# Mutations in a nanobody modelled against a bacterial DUF433 protein

The target is a bacterial DUF433 domain-containing protein, of which this sequence may represent a single domain. The site is largely helical and mixes basic side chains with nonpolar patches.

Target sequence: MLTATNIGTLITCSPDVGNGRPMIAGTRTSVSRVVVLYKQGANAEEITRRISHLNLAQVYAALAYYHANRDQIENELAQAEAEYWTLAELHSFATD

Starting nanobody (VHH) sequence: EVQLVESGGGLVQAGGSLRLSCVASGIDILTSDLAWYRQPPGNERDWVATILGALLDYADSVKGRFTVSRDNAKNTLYLQMNSLEPEDTATYYCWDQNRRIWGQGTLVTVSS

Numbering is sequential along each chain rather than following an antibody scheme. All structures, and all judgments of whether binding rises or falls, are computed rather than measured. Each variant is made from the running best, initially the starting design, and all mutations are in the binder.

## T31R and I51L

Binder Thr31 (CDR1) grazes target Gln40, and binder Ile51 (CDR2) grazes target Tyr84. Our calculations indicate that T31R with I51L disfavors complex formation. No reliable pose emerges. Such marginal contacts do not explain the loss, although an added arginine may suit this basic site poorly.

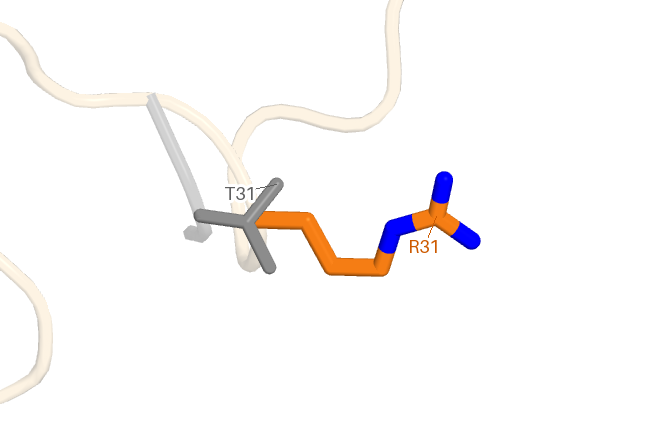
Close-up of T31R, with the old side chain gray and the new one orange; target residues, blue in these views, are too distant to appear. In every panel, a dashed line is a polar contact in that particular model; some don't hold up in repeat predictions, and the text doesn't count them.

## L52I and L55V

In CDR2, Leu52 rests against target Val36 and Leu37, while Leu55 contacts target Ser32, Arg33, Val36 and Leu77. With L52I and L55V, predicted affinity goes down. The binder cannot be placed confidently. Both replacements are nonpolar but branch close to the backbone, so they may fit this patch less well than leucine.

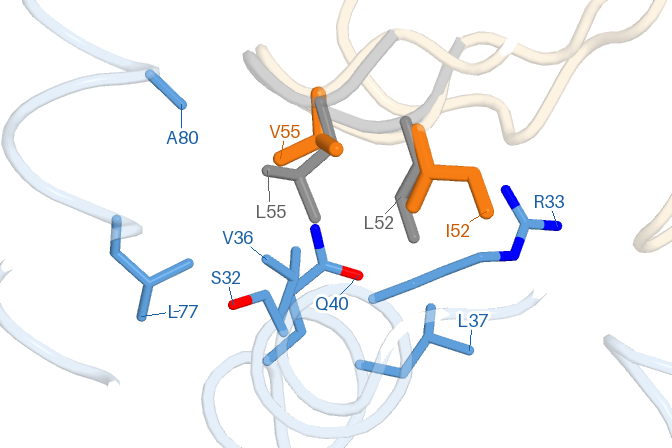
L52I and L55V, overlaid on the earlier pose, near target Ser32, Arg33, Val36, Leu37 and Leu77.

## L52F and R100D

L52F enlarges the side chain lying on target Val36 and Leu37, and R100D reverses the charge of a CDR3 residue that brushes target Arg49. Modelled target engagement is reduced relative to the running best. The binding mode is uncertain. The ring may crowd the nonpolar patch, but the charge reversal could also contribute.

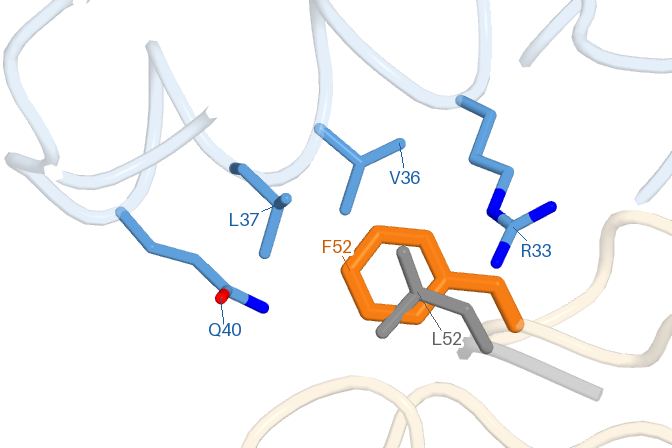
L52F beside target Arg33, Val36, Leu37 and Gln40.

## D33L and L52F

Binder Asp33 (CDR1) forms a salt bridge with target Arg33, and binder Leu52 covers target Val36 and Leu37. With the running best as the baseline, D33L plus L52F sharply lowers predicted affinity. No dependable pose is obtained. Removing the charge pair, adding the ring or both could be responsible.

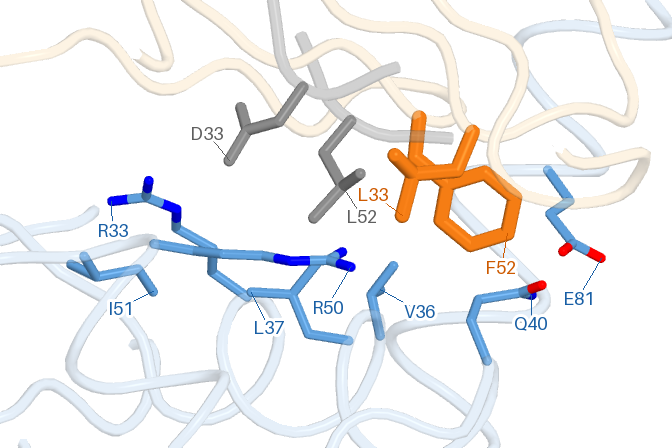
D33L and L52F with target Arg33, Val36, Leu37, Arg50 and Ile51.

## L30F and L52I

Binder Leu30 (CDR1) has no persistent target contact, whereas Leu52 sits on target Val36 and Leu37. Computed affinity following L30F and L52I turns out lower, and the pose is unresolved. Both variants containing Ile52 lose ground, suggesting that shape matters here as well as hydrophobicity, though neither isolates the mutation.

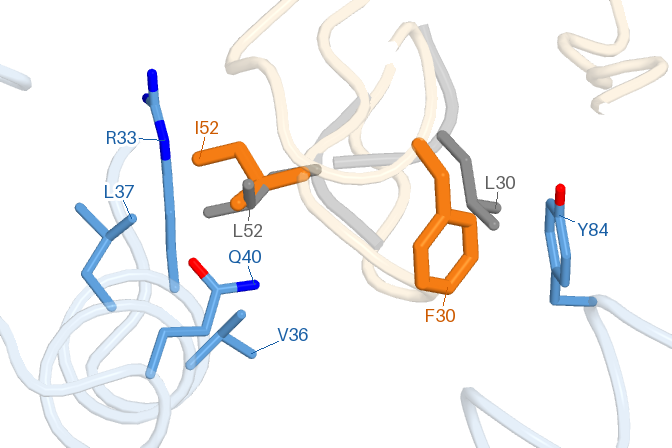
L30F and L52I near target Val36, Leu37, Gln40 and Tyr84.

## Q97E and N98S

In CDR3, Gln97 hydrogen-bonds to the backbone of target Arg50, and Asn98 packs against the same residue. Our calculations indicate that Q97E with N98S favors complex formation, and this variant becomes the running best.

Glu97 only skims target Arg50, Ile51 and Ser52, while Ser98 retains the packing on Arg50. Elsewhere, binder Asp57, already paired with target Arg21, gains a salt bridge to target Arg33. That bridge and the added negative charge near a basic surface may explain the gain, which cannot be assigned to either mutation alone.

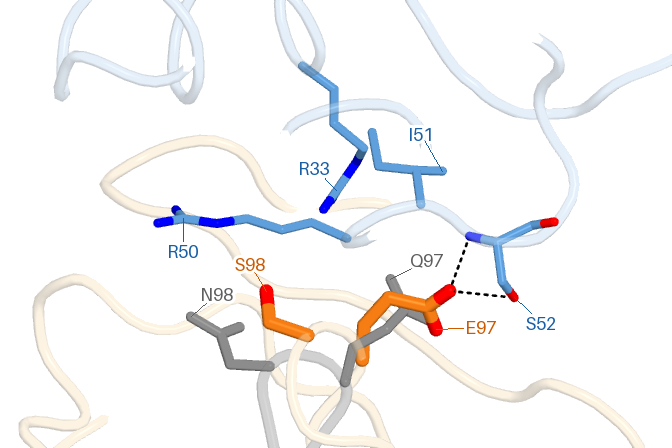
Q97E and N98S with target Arg33, Arg50, Ile51 and Ser52.

## I51P and L52M

Binder Ile51 now lightly contacts target Arg33 and Tyr84, and Leu52 lies against target Arg33, Val36 and Leu37. With I51P and L52M, predicted affinity falls steeply. No credible pose is found. Proline removes a backbone hydrogen-bond donor and may distort the start of CDR2, while flexible methionine may pack less snugly than leucine.

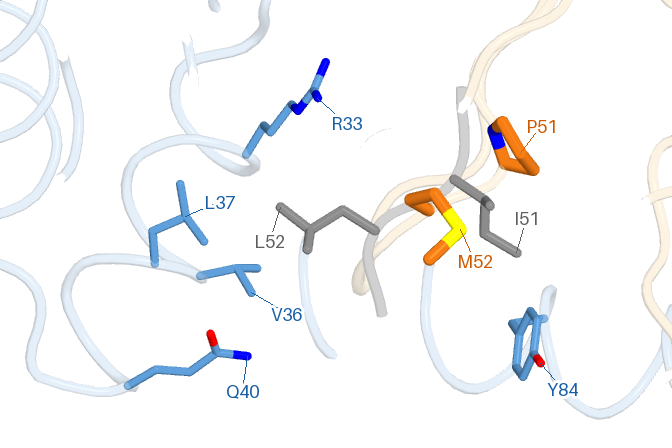
I51P and L52M near target Arg33, Val36, Leu37 and Tyr84.

## E97D and R100Q

Binder Glu97 lies at the edge of target Arg50, Ile51 and Ser52, and binder Arg100 just reaches target Ser52. After E97D and R100Q, modelled engagement is weaker than for the running best. Placement is uncertain, and these light contacts offer no clear explanation. The pair makes the binder more negative, so net charge alone seems a poor guide.

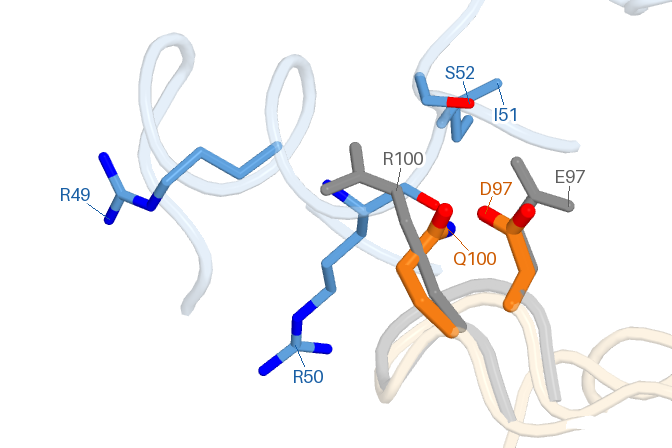
E97D and R100Q, overlaid on the earlier pose, beside target Arg49, Arg50, Ile51 and Ser52.

## I51F and A54T

Both mutations enlarge CDR2 residues: Ile51 grazes target Arg33 and Tyr84, and Ala54 nestles against target Ala80, Glu81 and Tyr84. Against the running best, I51F with A54T greatly lowers predicted affinity. No pose can be trusted. Threonine may be too bulky for this close approach to the helix, or phenylalanine may disturb the loop's support.

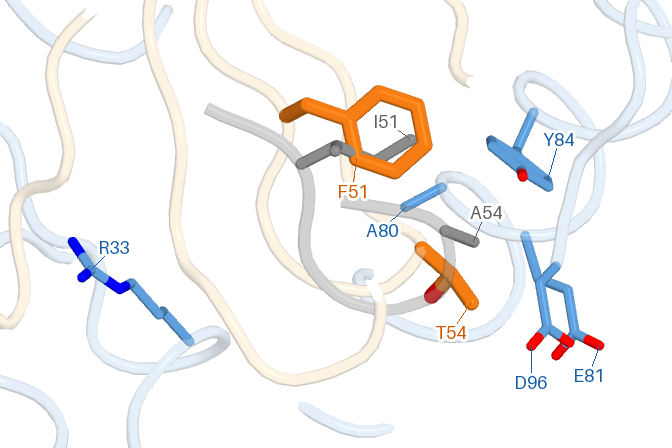
I51F and A54T with target Arg33, Ala80, Glu81 and Tyr84.

## L52F and S98Y

Binder Leu52 contacts target Arg33, Val36 and Leu37, and binder Ser98 sits against target Arg50. Computed affinity following L52F and S98Y turns out much lower, with no well-defined binding mode. Either aromatic ring could overfill a space occupied by a smaller side chain.

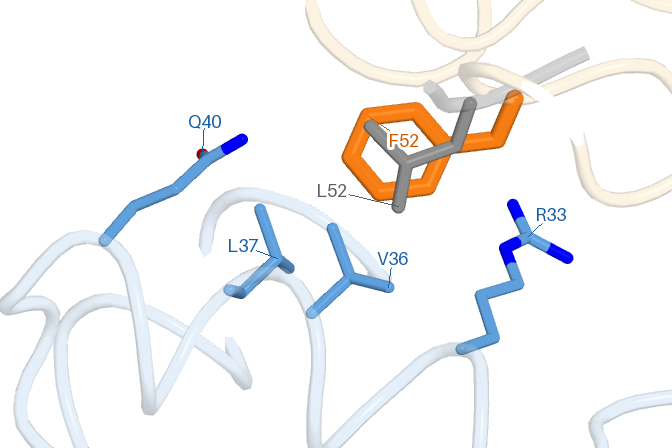
L52F next to target Arg33, Val36, Leu37 and Gln40.

## L52G and A54L

L52G removes the side chain covering target Arg33, Val36 and Leu37, while A54L enlarges the one facing target Ala80, Glu81 and Tyr84. Our calculations indicate that the pair strongly disfavors complex formation. The pose is indeterminate. A plausible reading is that CDR2 loses nonpolar contact at one position and is crowded at the other.

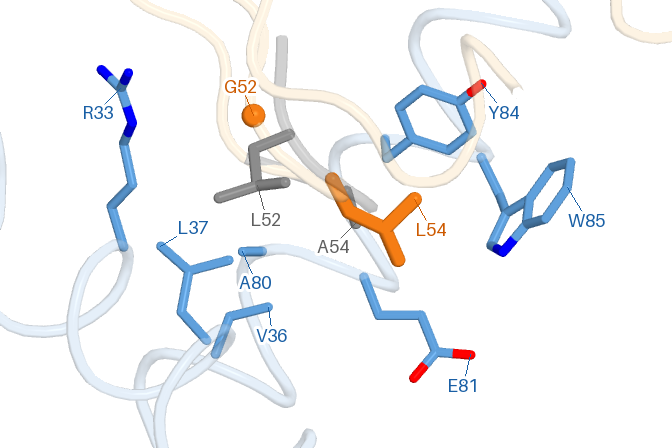
L52G and A54L near target Val36, Leu37, Ala80, Glu81 and Tyr84.

## D57E and Y58W

In CDR2, Asp57 forms salt bridges with target Arg21 and Arg33, while Tyr58 makes no lasting target contact. With D57E and Y58W, predicted affinity drops.

Glu57 hydrogen-bonds to target Ser30 instead of pairing with the arginines, and Trp58 also makes no lasting contact. Binder Leu52 loses its packing on target Arg33. Glutamate's extra methylene probably displaces the carboxylate from a position that serves both arginines.

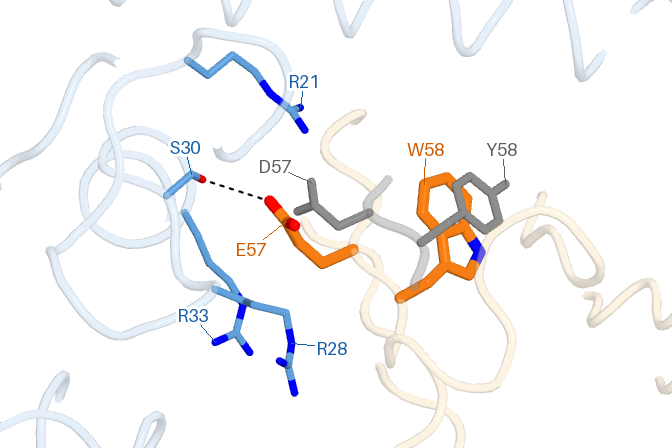
D57E and Y58W with target Arg21, Arg28, Ser30 and Arg33.

## D33L and G53Y

Binder Asp33 is salt-bridged to target Arg33, and Gly53 (CDR2) has no consistent target contact. With D33L and G53Y, modelled engagement is greatly improved relative to the running best, and both mutations are carried forward.

Tyr53 packs against target Glu81 and hydrogen-bonds to it, while Leu33 only brushes target Arg33, Arg50 and Ile51. Tyrosine supplies contact surface and a polar group where glycine has no side chain, a likely benefit that this pair does not isolate. The Asp33 bridge appears dispensable here, perhaps because binder Asp57 also pairs with target Arg33. This casts more suspicion on Phe52 in the earlier D33L variant, though the background differs.

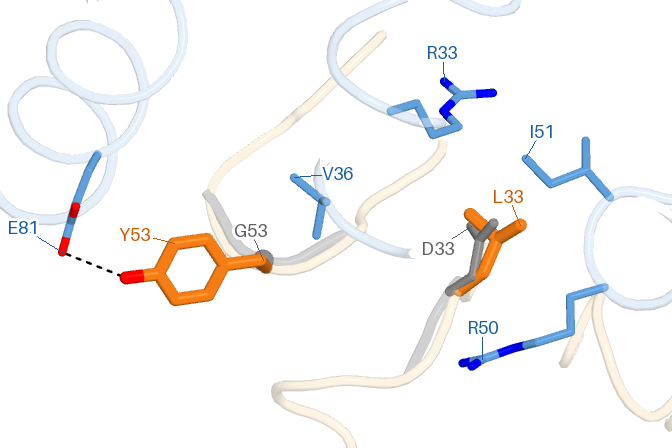
D33L and G53Y with target Arg33, Arg50, Ile51 and Glu81.

## L52F and D57E

Binder Leu52 packs against target Arg33, Val36 and Leu37, and binder Asp57 pairs with target Arg21 and Arg33. Taking the new running best as the baseline, L52F with D57E substantially lowers predicted affinity. No convincing pose results. Both mutations enlarge side chains that meet target Arg33, possibly disrupting packing and charge pairing together.

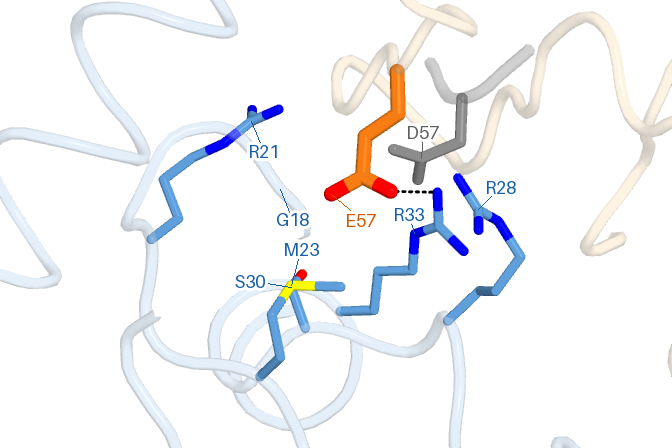
D57E near target Arg21, Arg28, Ser30 and Arg33.

## T50P and D57E

Binder Thr50 (CDR2) rests on target Arg33, which Asp57 engages along with target Arg21. Computed affinity following T50P and D57E turns out far lower. The arrangement of the complex is uncertain. Proline may disrupt the strand leading into the loop, compounding a poorer fit of the longer acid.

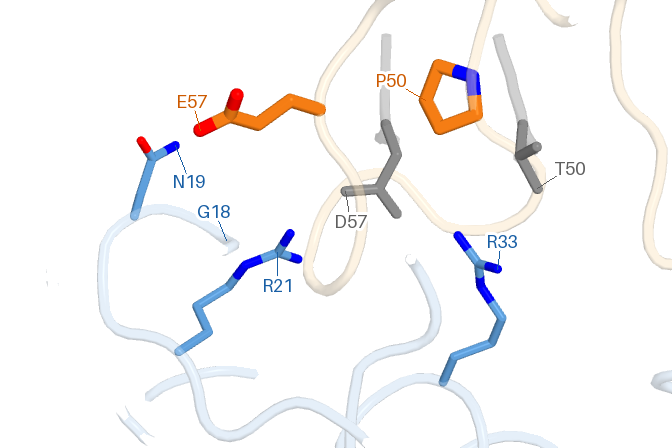
T50P and D57E, overlaid on the earlier pose, near target Arg21 and Arg33.

## D57E and R100G

Binder Asp57 bridges target Arg21 and Arg33, and binder Arg100 now hydrogen-bonds to the backbone of target Arg49. Our calculations indicate that D57E with R100G disfavors complex formation.

Glu57 keeps the salt bridge to Arg21 but not the one to Arg33, and Gly100 makes no sustained contact. Either loss could matter, and glutamate again seems unable to reproduce aspartate's geometry.

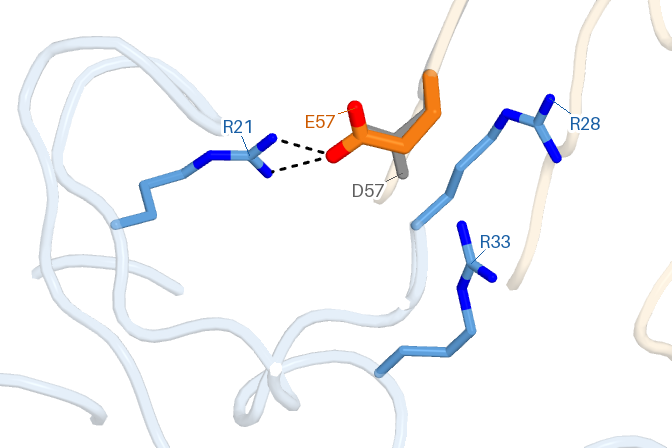
D57E with target Arg21, Arg28 and Arg33.

## The final design and what the target favors

The best design overall carries D33L, G53Y, Q97E and N98S. It is predicted to bind far better than the starting design, with moderate confidence in the modelled interface.

Final sequence: EVQLVESGGGLVQAGGSLRLSCVASGIDILTSLLAWYRQPPGNERDWVATILYALLDYADSVKGRFTVSRDNAKNTLYLQMNSLEPEDTATYYCWDESRRIWGQGTLVTVSS

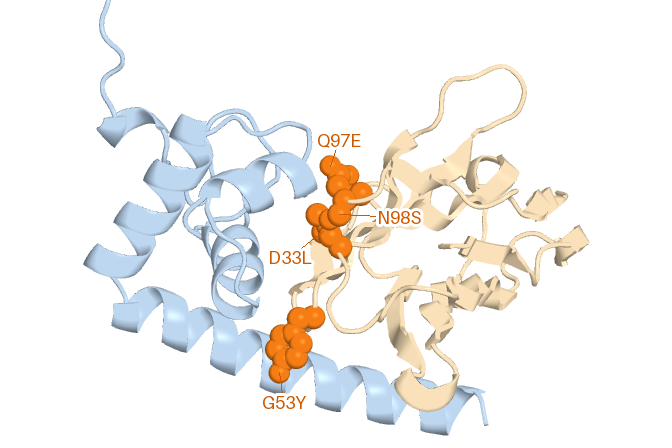
The final complex, with the target pale blue, the binder pale orange and side chains that differ from the start as orange spheres.

The predictions favor an interface centered on CDR2. Binder Leu52 and Leu55 cover the patch around target Val36, Leu37 and Leu77, and Thr50 rests on target Arg33. Tyr53 offers a ring and a hydrogen bond to target Glu81, beside a small Ala54 that fits against target Glu81 and Tyr84. A short acid, Asp57, pairs with both target Arg21 and Arg33, and leucine is tolerated at binder position 33.

In CDR3, the predictions favor polar contacts: Ser98 packs on and hydrogen-bonds to target Arg50, while Glu97 and Arg100 bond to the backbone of target Ser52 and Arg49, respectively. The framework adds support, with Tyr37 and Trp47 meeting target Arg28, Arg70 meeting target Tyr84, and Gln80 meeting target His91.

The calculations argue against replacing binder Leu52, whether with isoleucine, phenylalanine, methionine or glycine, and against lengthening Asp57. They also discourage extra bulk at positions 54 and 98, proline at 50 or 51, and substitution of Ile51 or Arg100. Because every mutation comes with a partner, these preferences are inferences, best supported at positions 52 and 57, where the pattern recurs most.